The target is an SHSP (small heat shock protein) domain-containing protein from Mycolicibacterium iranicum: MGRRRPSGEFENLYTELWSPEADILETDSAYIVEVELPGVWHKDVDVSLNGNELVVTGAVKEREREGLFRRRTRKVGEFEFRATLPGPLREDEVEASLAYGVLRVYVPKAESAKTRKIPVSDSSDAPT

We start from this 63-residue minibinder: PEIYEAESIEIEGDRVTFYFDNGGATMINKKSKRYKVEIFYEDGYLTVRVIRKDRIEIYRAKV

The two are predicted to dock like this:
Amino acid sequence: MGRRRPSGEFENLYTELWSPEADILETDSAYIVEVELPGVWHKDVDVSLNGNELVVTGAVKEREREGLFRRRTRKVGEFEFRATLPGPLREDEVEASLAYGVLRVYVPKAESAKTRKIPVSDSSDAPT
Amino acid sequence: PEIYEAESIEIEGDRVTFYFDNGGATMINKKSKRYKVEIFYEDGYLTVRVIRKDRIEIYRAKV
């Protein structure tokens, strides 16, 4: 292998910006994004939605502890998660919560992005 | 209703954020069309009631 990676340290060790595990669920009316951030405090997380791009950044602080590490594999340091959520979104309706080590972001779709039957008279659950 | 004890509640413009002592947080928007937000003081607590279609959430923090 004669080629170096241009944008980081060799093999992207934990001292680099890490990317949390995440799921994106699409419902009829919204995107629900769940990002795994175990041990992350709310003051150490930023969530932004710029147009159609959701960006989650922050850092896991390494806590000083007494004892001897026998195994040390948890990610620490700065992290970044980015996702593009298609379609028009209701940015003013975004909800976010951090609980049980999971950041959950609820991003509603704009009314024009929802599937509707026209001229469906009401919101009944009539079959398609 | 679901009742949550918050460490603190921050109101910044239309954004309401609940901070919990386990390091968690929840952020909502007062102008939402999907739920109603009621904010009041009661017995030394700042209380925020979030009335959703299928449930009521109550967040309380000592003031």
């Amino acid at each position: 292998m004669g080629r170096r990676r241009p944008s980081g340290e060799f093999e992207n060790l934990y001292t680099e910006l890490w990317s949390p595990e995440a799921d994106i669920l699409e419902t009829d009316s919204a995107y629900i994004v769940e990002v795994e951030l175990p041990g992350v405090w709310h003051k150490d997380v930023d969530v932004s939605l710029n147009g159609n791009e959701l960006v989650v950044t922050g850092a896991v602080k390494e806590r000083e502890r007494e004892g001897l590490f026998r195994r040390r594999t948890r990610k620490v340091g700065e992290f970044e998660f980015r996702a593009t959520l298609p379609g028009p979104l209701r940015e003013d309706e975004v909800e976010a919560s951090l609980a049980y080590g999971v950041l959950r972001v609820y991003v509603p779709k704009a009314e024009s992005a929802k599937t509707r039957k026209i001229p469906v008279s009401d919101s009944s659950d009539a079959p398609t | 209703p679901e009742i949550y004890e918050a460490e603190s509640i921050e109101i910044e413009g239309d954004r309401v954020t609940f901070y919990f002592d386990n390091g968690g947080a929840t952020m909502i928007n007062k102008k939402s069309k999907r739920y109603k937000v009621e904010i009041f003081y009661e017995d030394g607590y700042l209380t925020v009631r979030v009335i959703r279609k299928d449930r009521i959430e109550i967040y309380r923090a000592k003031v």

The site to watch runs along the target from an acidic loop, E91 to V94, through a strand, E95 to A99, and on to Y100. Nearby lie the loop residues V40, W41 and H42, and the strand residues V45, L103, R104 and Y106. Every structure and every verdict on binding here comes from computation, with no experiment behind it.

Our starting design has no reliably modelled position on the target. The first mutant makes the change A25N in the binder's third strand, and predicted affinity is lower. Neither version docks convincingly, so we have no contacts to explain why.

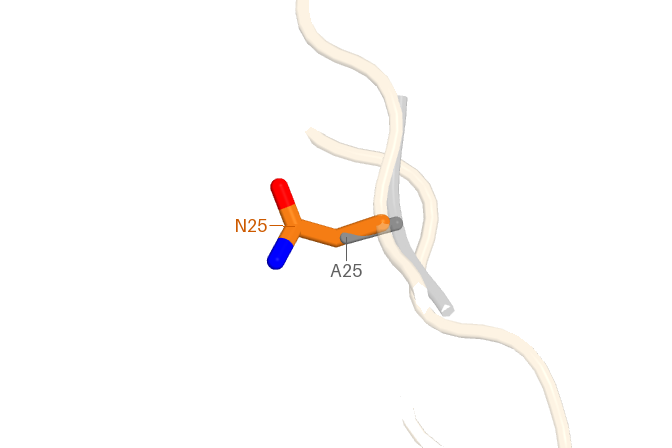
A25N, with the old binder laid onto the new pose and no target residue near enough to draw; in close-ups, old side chains are gray, new ones orange and target residues blue. In every panel, a dashed line is a polar contact in that particular model; the text follows the consensus of the predictions, so the two can differ.

Next, F20H, T26D, M27F and N29L together are predicted to diminish binding. They alter the binder's second and third strands, but its placement stays uncertain, and we cannot separate their effects.

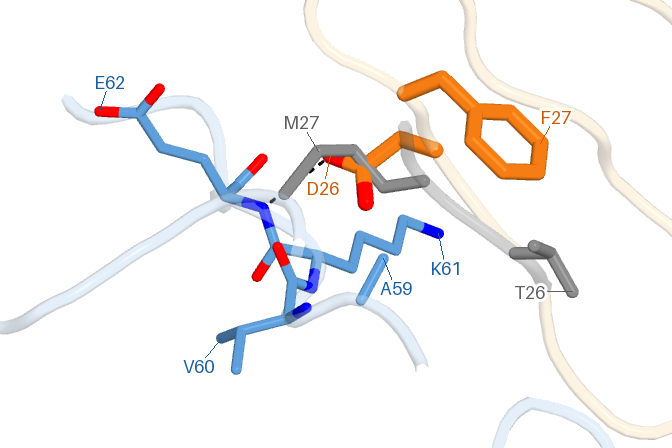
T26D and M27F near target A59, V60, K61 and E62, with the old binder laid onto the new pose.

Pairing N29K with R34I also lowers predicted affinity. The binder gains a positive charge on its third strand and loses one from a loop, still without an interface we can interpret.

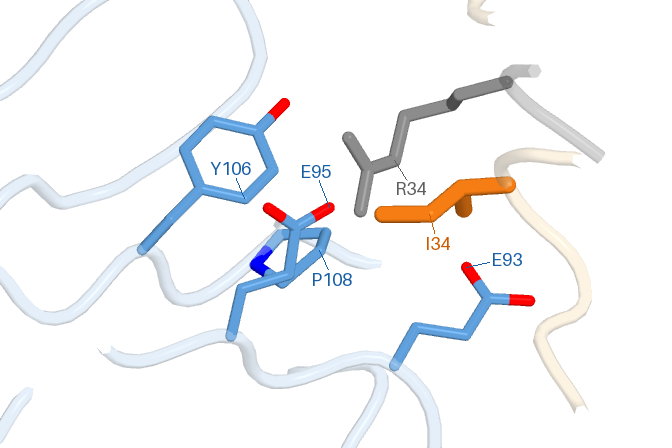
R34I with target E93, E95, Y106 and P108.

With M27V alone, predicted affinity is again lower than at the start. A flexible side chain becomes short and branched, but without a dependable pose the reason for the loss stays open.

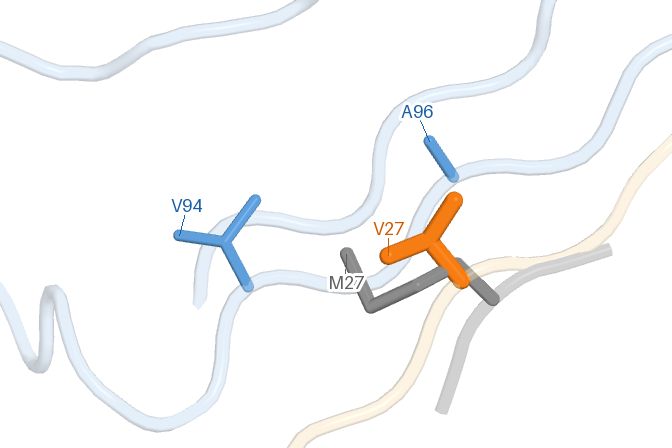
M27V beside target V94 and A96.

Now take N29M, which is predicted to boost binding greatly. The binder acquires a well-defined pose, with M29 resting against target D92 and E93. Even acidic residues offer carbon atoms to pack against, and a long, flexible methionine may fit them better than a short, polar asparagine. This mutant becomes the current lead.

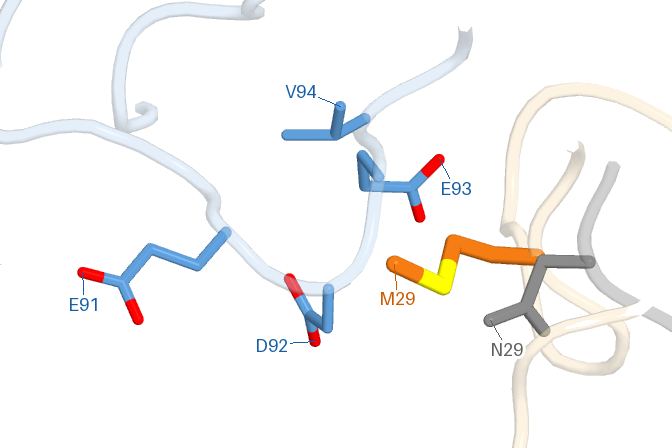
N29M with target E91, D92, E93 and V94.

On that background, A25F with I56T gives much lower predicted affinity. In the current lead, binder A25 touches target H42 and forms a backbone hydrogen bond with L98, while binder I56 has no steady partner on the target. The mutant no longer docks reliably, and either change, or the combination, could be responsible.

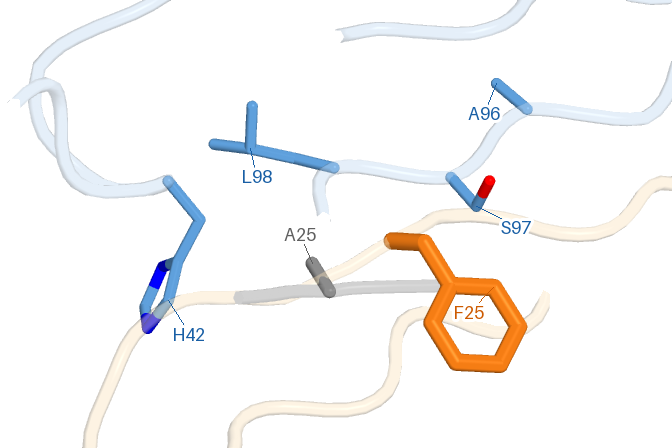
A25F laid onto the earlier design's pose, near target H42, A96, S97 and L98.

N22D leaves predicted affinity essentially unchanged. This binder loop residue only grazes target W41, whether it is asparagine or aspartate, which may be why the added charge matters so little. We keep the current lead.

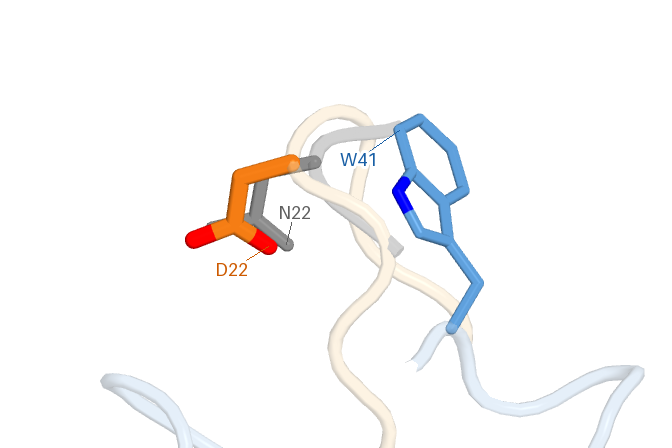
N22D beside target W41.

The mutant carrying F20L, T26S, K33I and R52F is predicted to diminish binding sharply. Beforehand, binder F20 and T26 make only glancing contacts, but the backbone of K33 hydrogen-bonds to target E93, and binder R52 forms a salt bridge with target E95. Afterwards there is no dependable pose. Removing positive charges beside an acidic patch is a plausible cause, though nothing here isolates it.

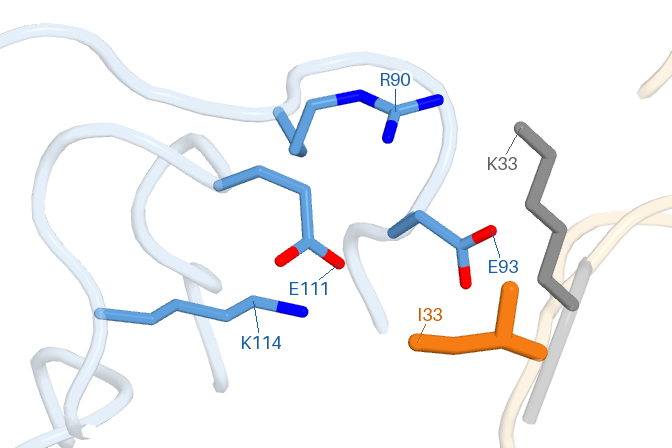
K33I laid onto the earlier design's pose, with target R90, E93, E111 and K114.

Predicted affinity is also far lower with F20W, G23M, M27S and K33E. In the current lead, binder G23 makes a backbone-to-backbone hydrogen bond with target H42. Binder M27 makes another with target A96, and packs against V94 and A96. The mutant's placement is uncertain, perhaps because added bulk at 23 and lost bulk at 27 disturb this pairing.

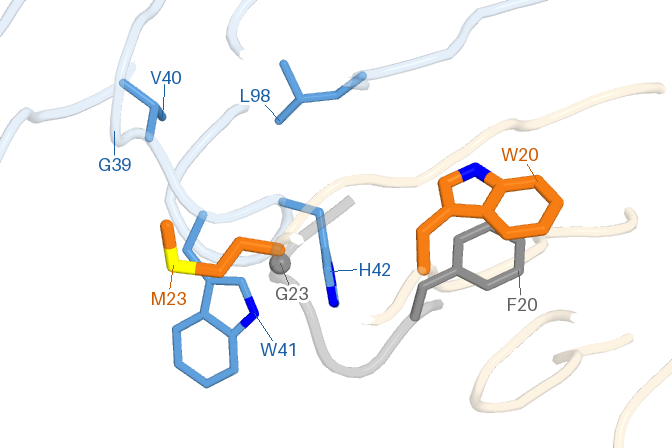
G23M and F20W with target G39, V40, W41, H42 and L98.

What about Y19W with S32G? Predicted affinity is much lower. Binder Y19 normally lies against target H42, and binder S32 hydrogen-bonds to target E93, but the mutant has no clear docking position. The larger ring may fit poorly, or glycine may loosen the loop.

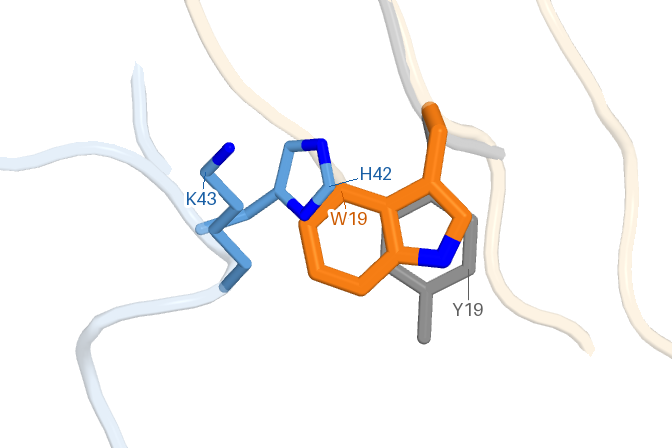
Y19W laid onto the earlier design's pose, beside target H42 and K43.

The next mutant combines F18M, N22D, A25F and T26F, and predicted affinity is higher. Binder F25 keeps alanine's contact with target H42 and its backbone bond to L98, and now also packs against A96, S97, L98 and L103. On the binder, M18 makes no steady target contact, D22 and F26 only brush the surface, and S32 trades its hydrogen bond to target E93 for packing.

The ring at 25, covering a largely nonpolar patch, is a tempting explanation. Remember, though, that A25F fares badly alongside I56T, so the credit belongs to the combination. All four changes enter the current lead.

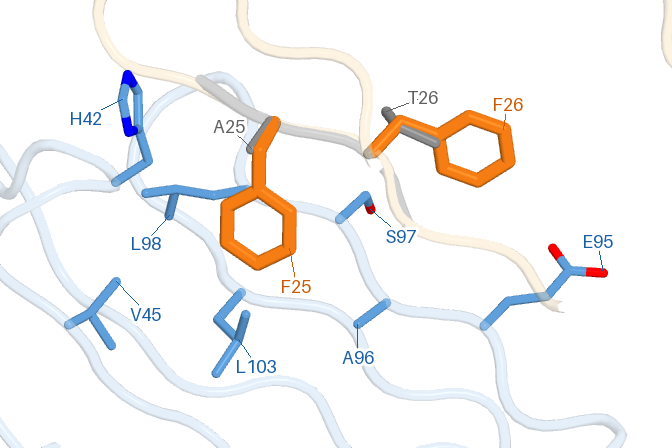
A25F and T26F with target H42, V45, E95, A96, S97, L98 and L103.

D21S with M29H is predicted to diminish binding. Binder position 21 skims target W41 either way. H29 keeps methionine's contacts with target D92 and E93 and even adds V94, so the contacts do not explain the loss. Touching more residues need not mean a better fit.

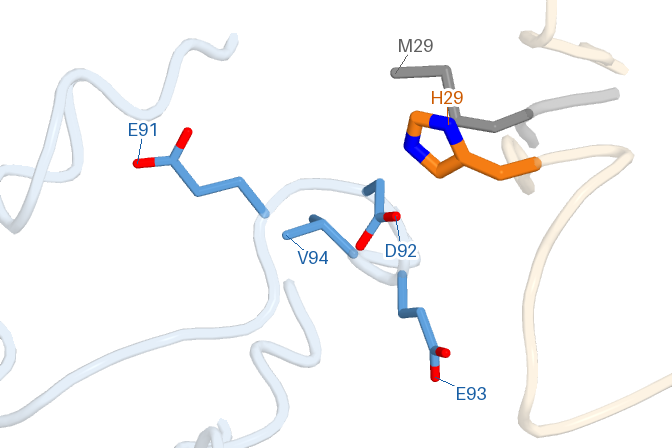
M29H with target E91, D92, E93 and V94.

With G23F, I28Y, M29R and Y35R, predicted affinity is far lower. In the current lead, binder G23 bonds to the backbone of target H42, binder I28 and Y35 both lean on target E95, and binder M29 meets the acidic loop. The mutant loses its defined pose. Arginines might seem suited to this acidic surface, but they do not rescue this combination.

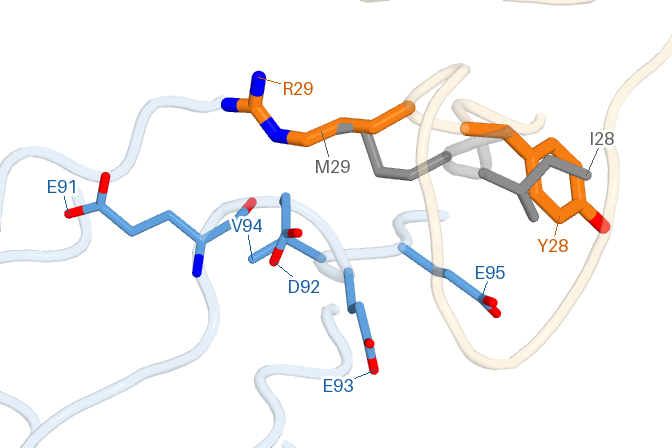
M29R and I28Y with target E91 through E95.

G23I and K33E together are predicted to diminish binding greatly, and here we have a pose to inspect. Binder I23 loses glycine's backbone bond to target H42 and only grazes V40, W41, H42 and L98. Binder E33 replaces a like-charge encounter with target R90 by a salt bridge, but brings its own negative charge close to target E93.

New hydrogen bonds also appear, from binder R15 to target V47 and from binder D21 and D22 to target H42. These gains apparently fail to offset the altered backbone pairing, the new repulsion, or both.

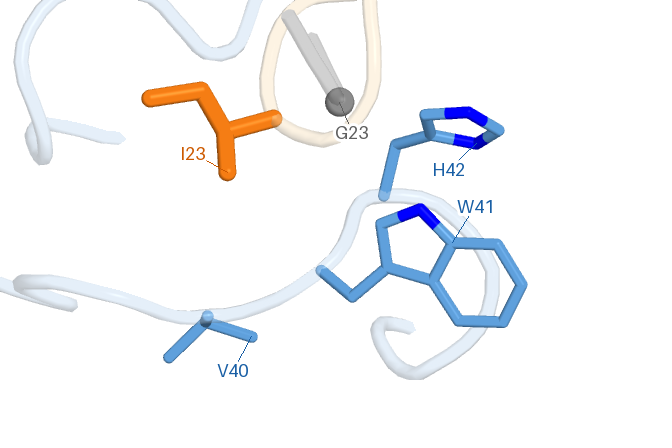
G23I beside target V40, W41 and H42.

For G24D with F26K, predicted affinity is much lower. Both original residues touch the target lightly, G24 at H42 and L98, and F26 along E95 to S97. Yet the mutant cannot be placed reliably, a loss that such slight contacts do not account for.

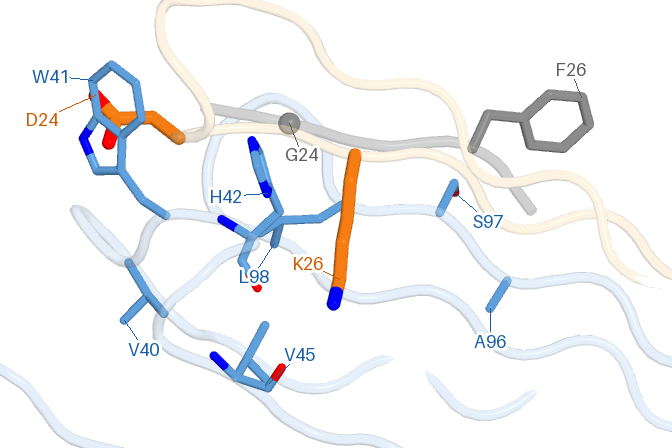
F26K and G24D laid onto the earlier design's pose, with target V40 to H42, V45 and A96 to L98.

G24D with Y35A is predicted to boost binding. Binder D24 now packs against target L98 and A99, while A35 gives up tyrosine's contact with target E95. Along the strand, binder M29 gains packing and a backbone hydrogen bond with target V94, and binder K31 settles against target D92. Binder S32 loses its packing on target E93, and K33 its backbone bond to that residue.

The strand may be seating itself more fully along the target. Since G24D also appears in the previous mutant, its partner change seems to matter, and we cannot credit aspartate alone. Both changes join the current lead.

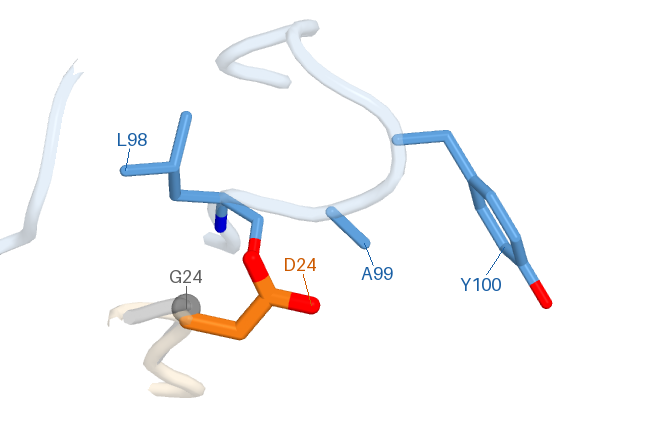
G24D with target L98, A99 and Y100.

Changing a run of neighbours, D24L, F25H, F26I and M27A, makes predicted affinity far lower. In the current lead, this stretch supplies the phenylalanine packing and the backbone bonds to target L98 and A96. The mutant has no trustworthy pose. A smaller, more polar ring at 25 may contribute, as may the weaker strand preference of alanine at 27.

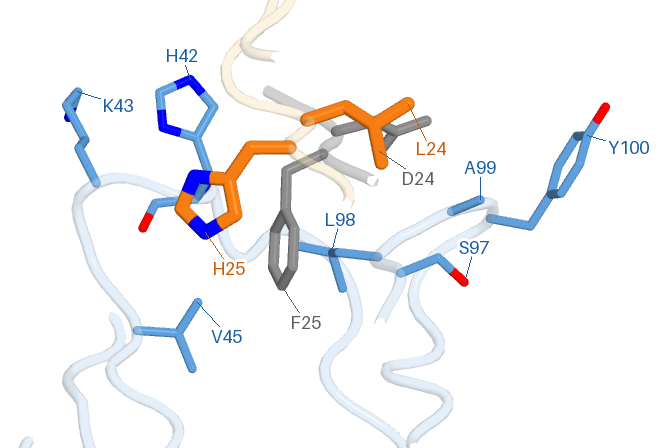
F25H and D24L laid onto the earlier design's pose, with target H42, K43, V45 and S97 to Y100.

The best design therefore carries F18M, N22D, G24D, A25F, T26F, N29M and Y35A. Its predicted affinity is far higher than the starting design's, and its interface is modelled with confidence.

Here is its sequence: PEIYEAESIEIEGDRVTMYFDDGDFFMIMKKSKRAKVEIFYEDGYLTVRVIRKDRIEIYRAKV

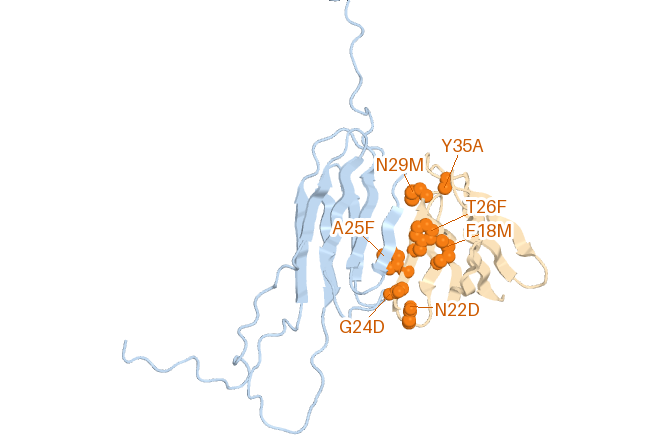
The final complex, with the target pale blue, the binder pale orange and side chains that differ from the start as orange spheres.

So what does this target want? The predictions favor a binder strand that pairs with its backbone, joining binder G23, F25, M27 and M29 to target H42, L98, A96 and V94, respectively. Methionine at 29 has the clearest support, as the only change predicted to boost binding on its own. In combination, the predictions also favor a nonpolar aromatic ring at 25, reaching target L98 and L103, and aspartate at 24 together with alanine at 35.

Around that core, binder Y19 rests on target H42 and binder I28 on target E95. Positive loop side chains meet the target's acids in salt bridges: binder K31 with D92, K33 with E93, and both R34 and R52 with E95.

The predictions argue against replacing glycine at 23 with a bulky residue, swapping out the methionines at 27 and 29, or stripping away those positive charges. Most of these warnings come from mutants with several changes, so they apply most firmly to the combinations we have seen.